# Recognition of a lyase-related protein by a nanobody: a case study

The target is a putative enzyme related to lactoylglutathione lyase, from Streptomyces.

Target sequence: MGVGGGFPNYAIFYVFVQDVASTVERAQKLGAEVLMAPVSDSAGFTFARLKDTAGHHFGVFSVPAP

Starting nanobody: QVQLQESGGGLVQAGGSLRLSCAASGNISSNPPMGWYRQAPGKEREFVAGIYGSVTRYADSVKGRFTISRDNAKNTVYLQMNSLKPEDTAVYYCAAFTFDRLRSYWGQGTQVTVSS

Structures and binding effects alike are computed here: each interface is a model, each change in binding is a prediction drawn from such models, and nothing has been measured.

## CDR3 and CDR1 against the aromatic strands

**Trial 1** is the mutation Ala95→Leu, in the binder's CDR3 (numbering is sequential along each chain). The predicted effect on affinity is a large loss, and the working design stays as it is. Ala95 makes only slight contact with the target's Ala43. With leucine there, the modelling no longer settles on a dependable placement of the binder, so there are no new contacts to read. A likely reason is size: leucine is much bulkier than alanine, and there may be no room for it here.

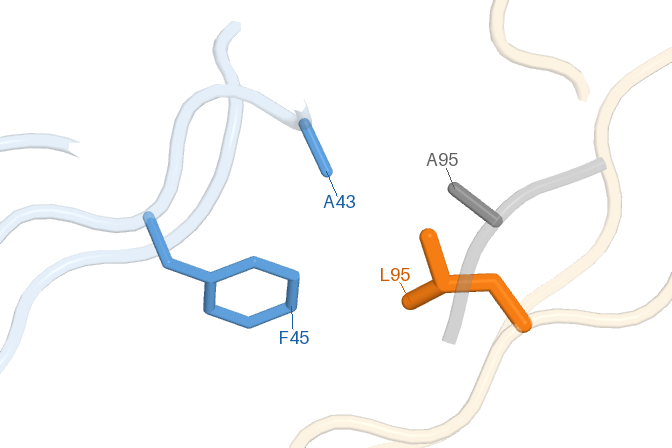
Ala95→Leu in close-up, with the old side chain in gray, the new one in orange and the target's Ala43 and Phe45 in blue. These views use one predicted model apiece and draw its polar contacts as dashes; some don't hold up in repeat predictions, and the text doesn't count them.

**Trial 2** turns to CDR1, with Pro33→Leu. After this mutation the binder is predicted to hold the target far more loosely than the working design does, so Pro33 remains. Pro33 lies against two target phenylalanines, Phe45 and Phe61. Leucine is also nonpolar, yet the model loses its defined interface. Proline's rigidity may matter here, since leucine gives a more flexible chain, but the contacts alone cannot settle the point.

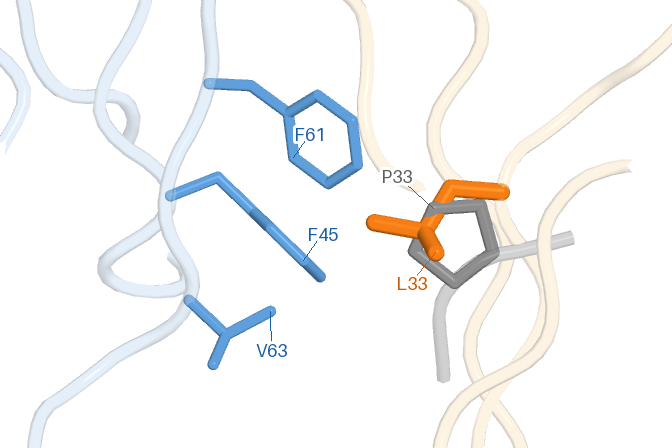
Pro33→Leu in close-up, with the target's Phe45, Phe61 and Val63.

**Trial 3** is Phe99→Asn, in CDR3. The variant's predicted grip on the target is much looser than before, and the mutation is not kept. In the working design, the ring of Phe99 packs against the target's Tyr14 and Phe61. The asparagine variant has no reliable modelled pose. The probable cause is polarity: asparagine puts an amide where an aromatic ring had been resting on other aromatic rings.

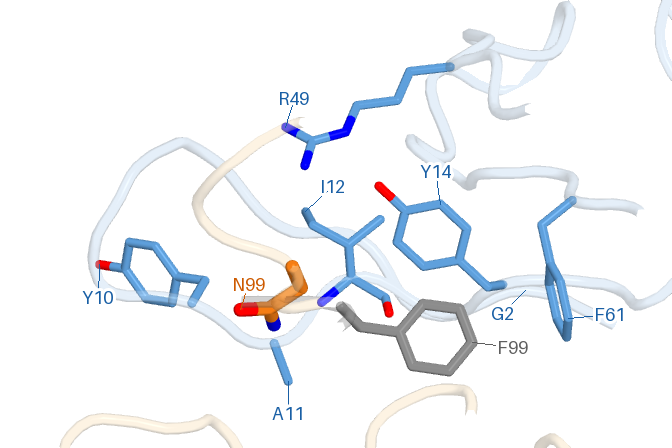
Phe99→Asn in close-up, with target residues including Tyr14 and Phe61.

## CDR2 and its neighbours

**Trial 4** concerns Tyr52→Met, in CDR2. It is predicted to help binding, and methionine enters the working design. Tyr52 packs on the target's Phe61 alone. Met52 reaches Phe61, Phe16, Ser62 and Val63. Elsewhere, Arg57 adds a contact with Pro66, while Leu102 gives up its contact with Tyr14. Methionine's long, flexible, nonpolar side chain plausibly suits this largely hydrophobic surface.

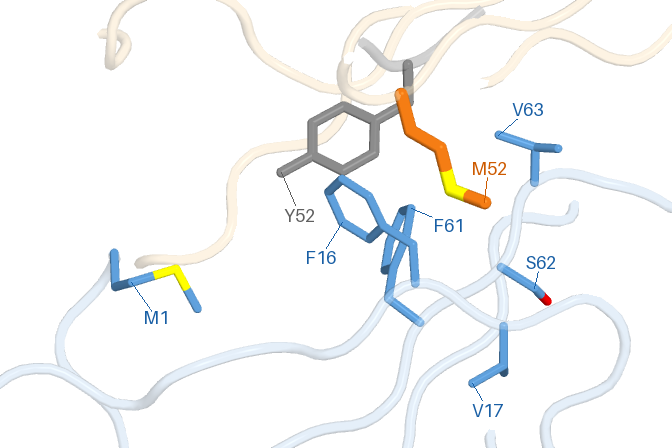
Tyr52→Met in close-up, with target residues including Phe16, Phe61, Ser62 and Val63.

**Trial 5** is Val55→Ser, also in CDR2. On the predictions it counts as a gain for binding, and it joins Met52 in the working design. Neither valine nor serine has a lasting contact with the target at this point. The differences appear elsewhere: Pro33 and Phe99 both come to pack on the target's Phe16, and Ser104 on Phe45. Serine may simply be the better choice for a side chain left facing water, being small and polar.

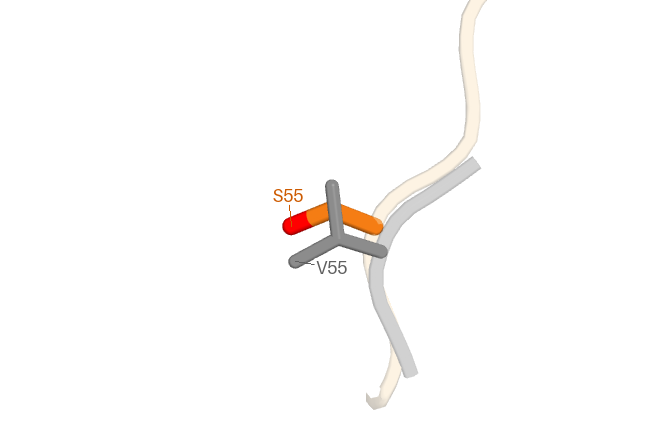
Val55→Ser in close-up, where no target residue lies close enough to be drawn.

**Trial 6** is Met34→Tyr, in CDR1. The predicted affinity is at parity with the working design, which keeps its methionine. Met34 just grazes the target's Phe45. Tyr34 does the same and adds an equally slight touch on Val63. With so little contact either way, an unchanged prediction is unsurprising.

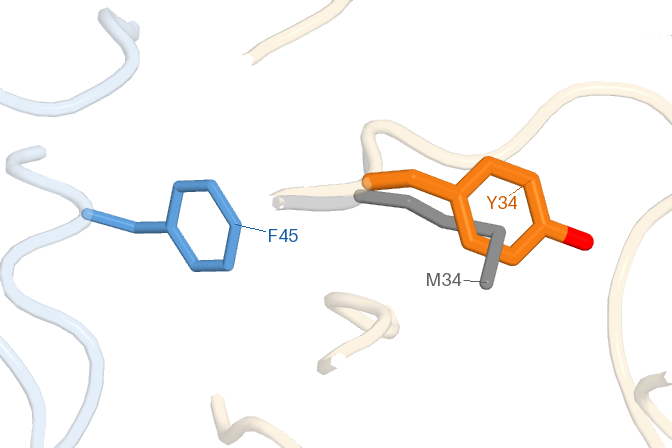
Met34→Tyr in close-up, with the target's Phe45.

**Trial 7** combines three mutations: Tyr58→Met in CDR2, with Thr98→Ser and Asp100→Gly in CDR3. After them the binder is predicted to hold the target more tightly than the working design does, and all three are carried forward. The contacts do not explain the improvement. Residue 58 has a marginal contact with the target's Pro66 both before and after, and residues 98 and 100 have no steady contact in either version. Nor can the gain be divided among the three, since none is tried alone.

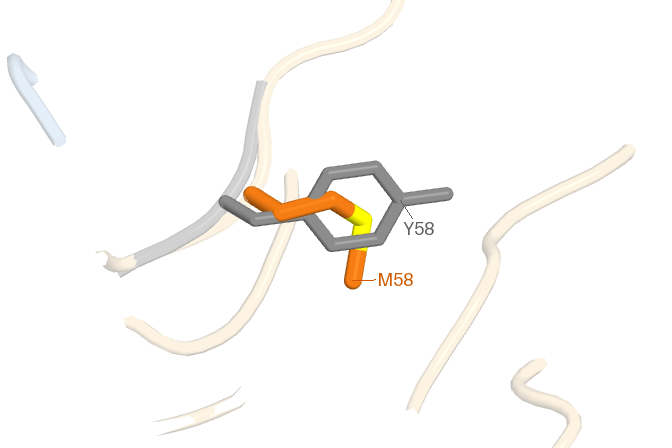
Tyr58→Met in close-up, where no target residue lies close enough to be drawn.

## Position 57 and the target's Val63–Pro66 loop

**Trial 8** also makes three changes: Gly53→Lys and Arg57→Lys in CDR2, and Phe97→Arg in CDR3. The variant's grip is predicted to be much looser than before, and none of the three is kept. Gly53 only brushes the target's Phe16, but the other two are deeply engaged. The side chain of Arg57 hydrogen-bonds to the backbone of Gln18, Val63 and Pro64 and to the side chain of Gln18, and it packs on Val63, Ala65 and Pro66. Phe97 packs on Asp41, Phe45, Phe47 and Phe61. The variant has no trustworthy pose. A charged arginine among phenylalanines is one plausible problem, but the trial does not separate the three changes.

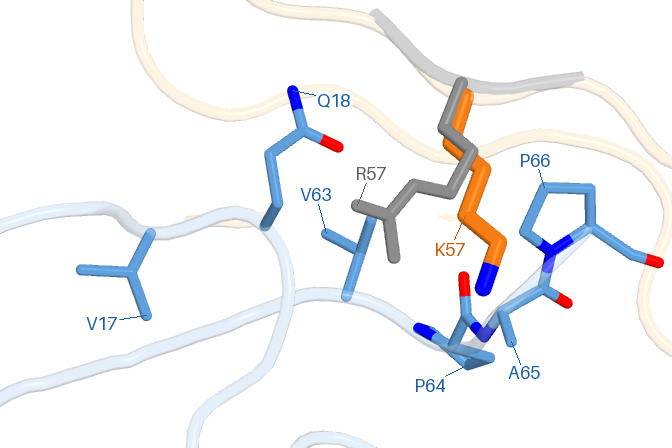
Arg57→Lys, with the variant laid onto the earlier design's pose, near target residues including Gln18, Val63 and Pro64.

**Trial 9** takes position 57 by itself, with Arg57→Leu. It is predicted to hurt binding badly, and arginine stays. Of all the contacts Arg57 makes, Leu57 keeps only the packing on the target's Pro66. Pro33 also loses its contact with Phe16. The chemistry is clear enough for a firm inference: leucine's side chain cannot hydrogen-bond, so the links to Gln18, Val63 and Pro64 disappear.

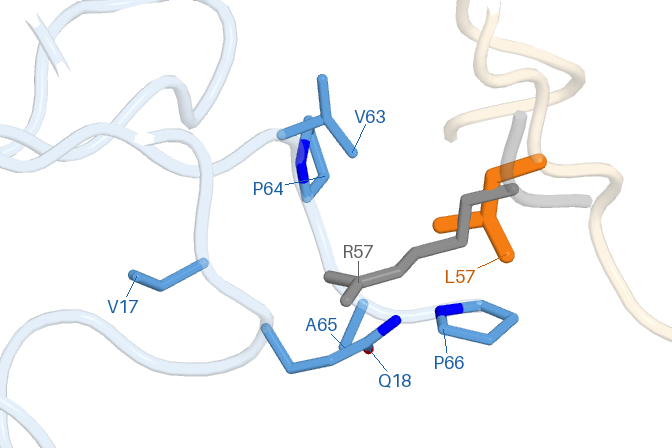
Arg57→Leu in close-up, with target residues including Gln18, Val63, Pro64 and Pro66.

**Trial 10** is Ala59→Phe, at the far end of CDR2. On the predictions it is a loss for binding, though not a drastic one, and alanine remains. Ala59 hardly meets the target's Pro66, whereas Phe59 packs on it properly, and Arg57 gains packing on Gln18. The listed contacts therefore improve while the prediction gets worse, and they offer no explanation. Added contact is not the same as added affinity.

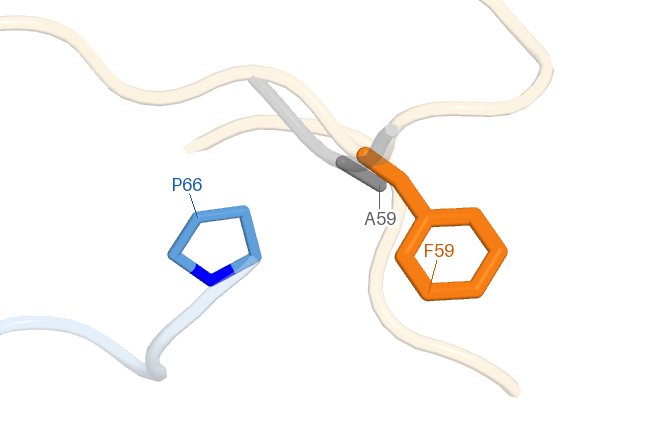
Ala59→Phe in close-up, with the target's Pro66.

## The loops in combination

**Trial 11** joins Met52→Ile and Arg57→Tyr in CDR2 to Phe99→Leu in CDR3. The predicted affinity shows a large loss, and the working design is unchanged. The binder now sits differently on the target. Ile52 packs on Phe16 and Gln18, giving up Phe61, Ser62 and Val63. Tyr57 packs on Phe45 and Val63 but has none of arginine's hydrogen bonds. Leu99 leaves the aromatic residues Tyr14, Phe16 and Phe61 and lands on Thr23 and Arg26. With three changes and a new pose, the blame cannot be assigned to any one of them.

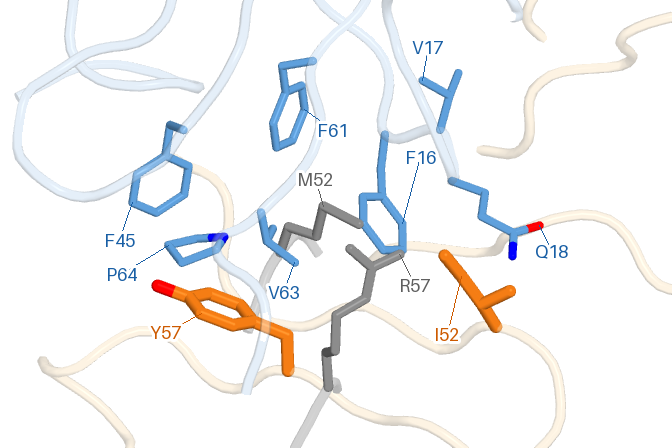
Arg57→Tyr and Met52→Ile in close-up, with target residues including Phe16, Gln18, Phe45 and Val63.

**Trial 12** brings together Ala59→Val in CDR2 and Arg103→His and Ser104→His in CDR3. After these mutations the binder is predicted to hold on far more loosely than the working design does, and all three are dropped. Ala59 and Arg103 have only faint contacts, with the target's Pro66 and Asp41 respectively. Ser104 does more: it hydrogen-bonds to Asp41 through both its backbone and its side chain, and packs on Phe45. No well-defined pose survives. Histidine's greater bulk at 104 may disturb that arrangement, though the other two changes could contribute.

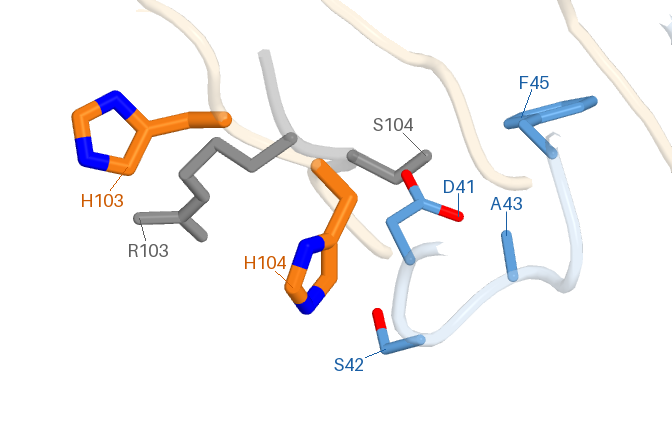
Ser104→His and Arg103→His, with the variant laid onto the earlier design's pose, near the target's Asp41, Ser42, Ala43 and Phe45.

**Trial 13** is the single mutation Phe99→Ile. The variant's grip is predicted to be much looser than before, so phenylalanine stays. Phe99 packs on the target's Tyr14, Phe16 and Phe61; Ile99 keeps only Tyr14. Pro33 loses Phe16 as well. Isoleucine is hydrophobic but smaller and has no ring, which suggests that greasiness alone is not enough at this position.

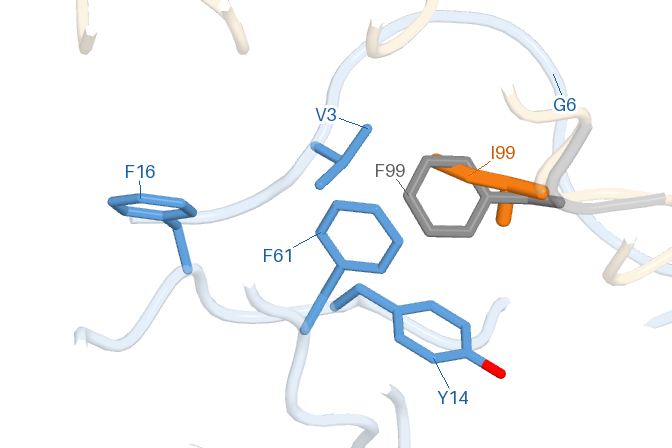
Phe99→Ile in close-up, with target residues including Tyr14, Phe16 and Phe61.

**Trial 14** combines Gly35→Leu in CDR1 with Arg57→Ser and Ala59→Thr in CDR2. Together they are predicted to hurt binding severely, and the working design keeps its own residues. The pose shifts. Leu35 now packs on the target's Phe16 and Phe45, where Gly35 only skimmed Phe45. Ser57 packs on Phe16 but makes none of Arg57's hydrogen bonds, and Thr59 has no steady contact. Tyr37, in the framework, exchanges its hydrogen bond to the backbone of Ala43, and its packing there, for packing on Phe45. Losing arginine's polar links probably matters, but the share of each mutation is unknown.

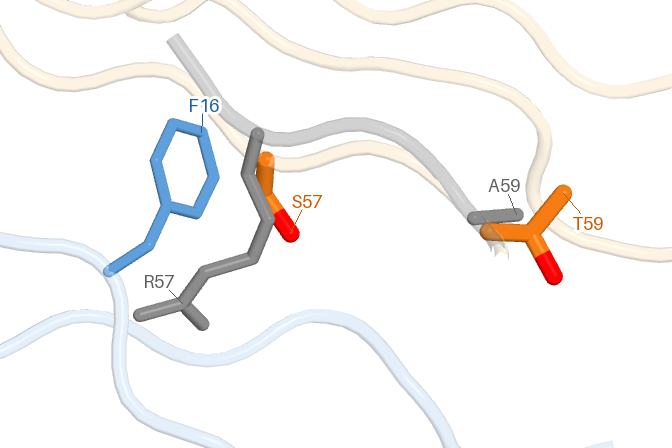
Arg57→Ser and Ala59→Thr, with the old binder laid onto the new pose, near the target's Phe16.

**Trial 15** sets Ala59→Leu in CDR2 beside Phe99→Trp and Leu102→Phe in CDR3. On the predictions the set is a loss for binding, a plain rather than a large one, and it is not adopted. Trp99 keeps all three of Phe99's partners, and Phe102 adds Tyr14 to Leu102's contact with Phe47. Leu59 touches Pro66 as lightly as alanine did. However, Met52 loses the target's Phe61 and Phe97 loses Asp41. Bulkier side chains may have crowded their neighbours, but no single change can be held responsible.

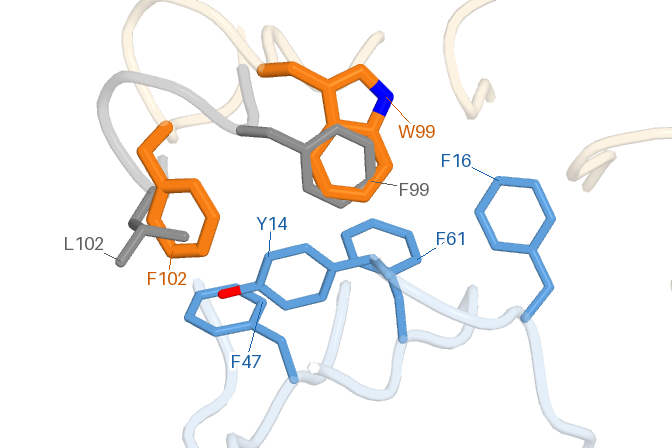
Phe99→Trp and Leu102→Phe in close-up, with the target's Tyr14, Phe16, Phe47 and Phe61.

## Asp41, the phenylalanine cluster and the base of CDR2

**Trial 16** is Ser104→Ile, in CDR3. The predicted affinity falls by a large margin, and serine remains. Ser104 holds the target's Asp41 with hydrogen bonds from its backbone and its side chain. The isoleucine variant yields no pose worth interpreting. Its side chain is nonpolar and cannot hydrogen-bond, a poor match for a charged aspartate.

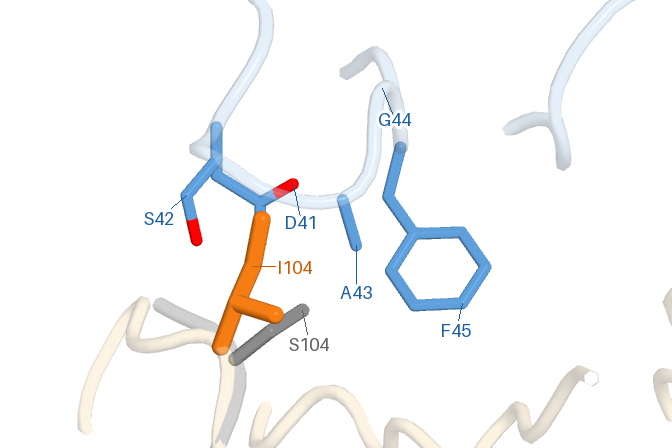
Ser104→Ile, with the variant laid onto the earlier design's pose, near target residues including Asp41 and Phe45.

**Trial 17** is Phe97→Met, also in CDR3. After it the binder is predicted to hold the target far more loosely than the working design does, and Phe97 is retained. Met97 still packs on the target's Phe45 and Phe47 but loses Asp41 and Phe61. Changes spread outward too: Met52 loses Ser62, and Arg57 loses its hydrogen bond to the backbone of Gln18. Methionine is nonpolar but has no ring, and the aromatic surface probably misses it.

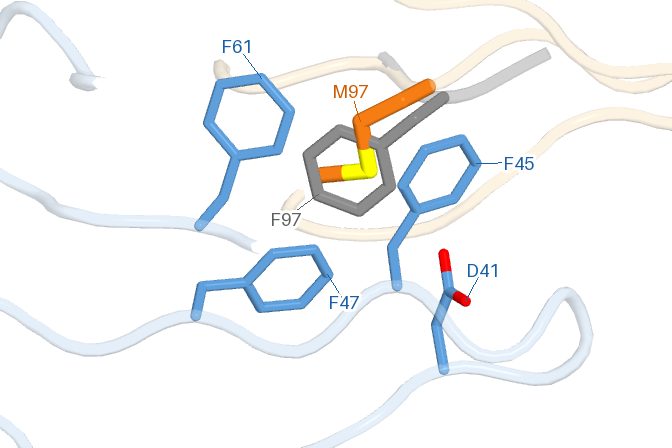
Phe97→Met in close-up, with the target's Asp41, Phe45, Phe47 and Phe61.

**Trial 18** is Gly50→Asn, at the start of CDR2. The variant's grip is predicted to be much looser than before, and glycine stays. Gly50 barely meets the target's Val63, while Asn50 packs on it. In exchange, Met52 loses Ser62 and Arg57 loses its hydrogen bond to the backbone of Gln18. A larger, polar side chain seems unwelcome beside valine, perhaps because it unsettles these neighbours.

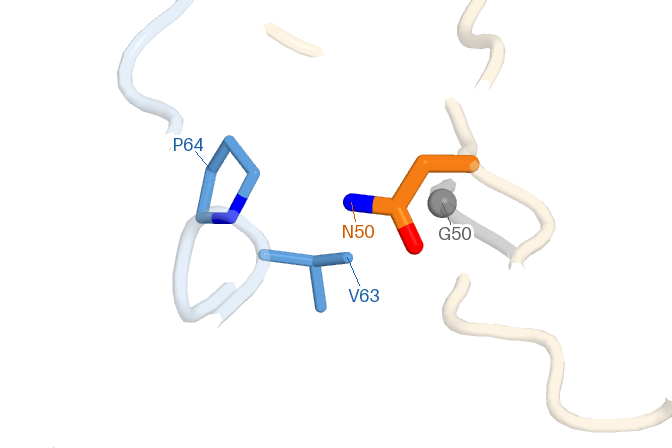
Gly50→Asn in close-up, with the target's Val63 and Pro64.

The best design overall is therefore the one reached in trial 7. It carries Tyr52→Met, Val55→Ser, Tyr58→Met, Thr98→Ser and Asp100→Gly, and is predicted to bind far better than the start.

Final design: QVQLQESGGGLVQAGGSLRLSCAASGNISSNPPMGWYRQAPGKEREFVAGIMGSSTRMADSVKGRFTISRDNAKNTVYLQMNSLKPEDTAVYYCAAFSFGRLRSYWGQGTQVTVSS

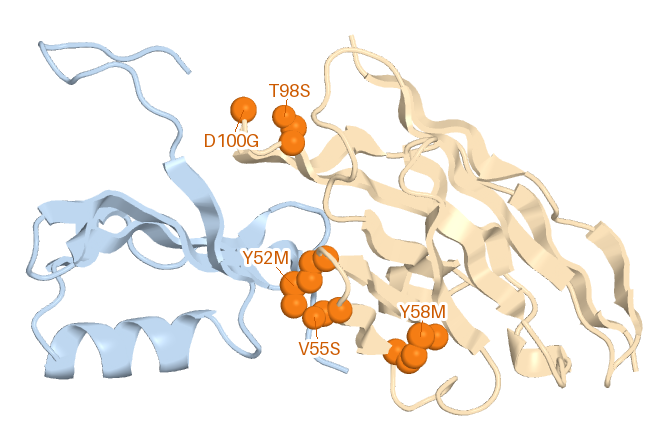
The whole final complex, with the target in pale blue, the binder in pale orange and the side chains that differ from the start as orange spheres.

## What this target wants from a binder

The predictions favor aromatic rings at 97 and 99 of the binder, facing the target's cluster of Tyr14, Phe16, Phe45, Phe47 and Phe61. Methionine alone at 97, and asparagine or isoleucine alone at 99, are each predicted to cost a great deal. Tryptophan at 99 keeps the contacts but appears only in a losing combination, so it remains an open question.

Position 57 calls for arginine, whose side chain both hydrogen-bonds and packs along Gln18 and the Val63–Pro66 loop. Leucine alone fails badly in the predictions; lysine, tyrosine and serine appear only within losing combinations. Position 104 favors serine, small and able to hydrogen-bond to Asp41. Isoleucine fails there alone, and histidine in company.

At 52, a flexible nonpolar methionine is predicted to outdo tyrosine. At 33, proline is preferred to leucine. At 55, where the target is out of steady reach, serine is favored over valine. The joint gain from methionine at 58, serine at 98 and glycine at 100 is worth keeping as a set, since its source is unresolved.

What the predictions advise against is bulk at the tight positions: leucine at 95, asparagine at 50 and, less severely, phenylalanine at 59. The last two even add contacts with the target, a reminder to judge a mutation by the whole interface and not by the contacts it gains.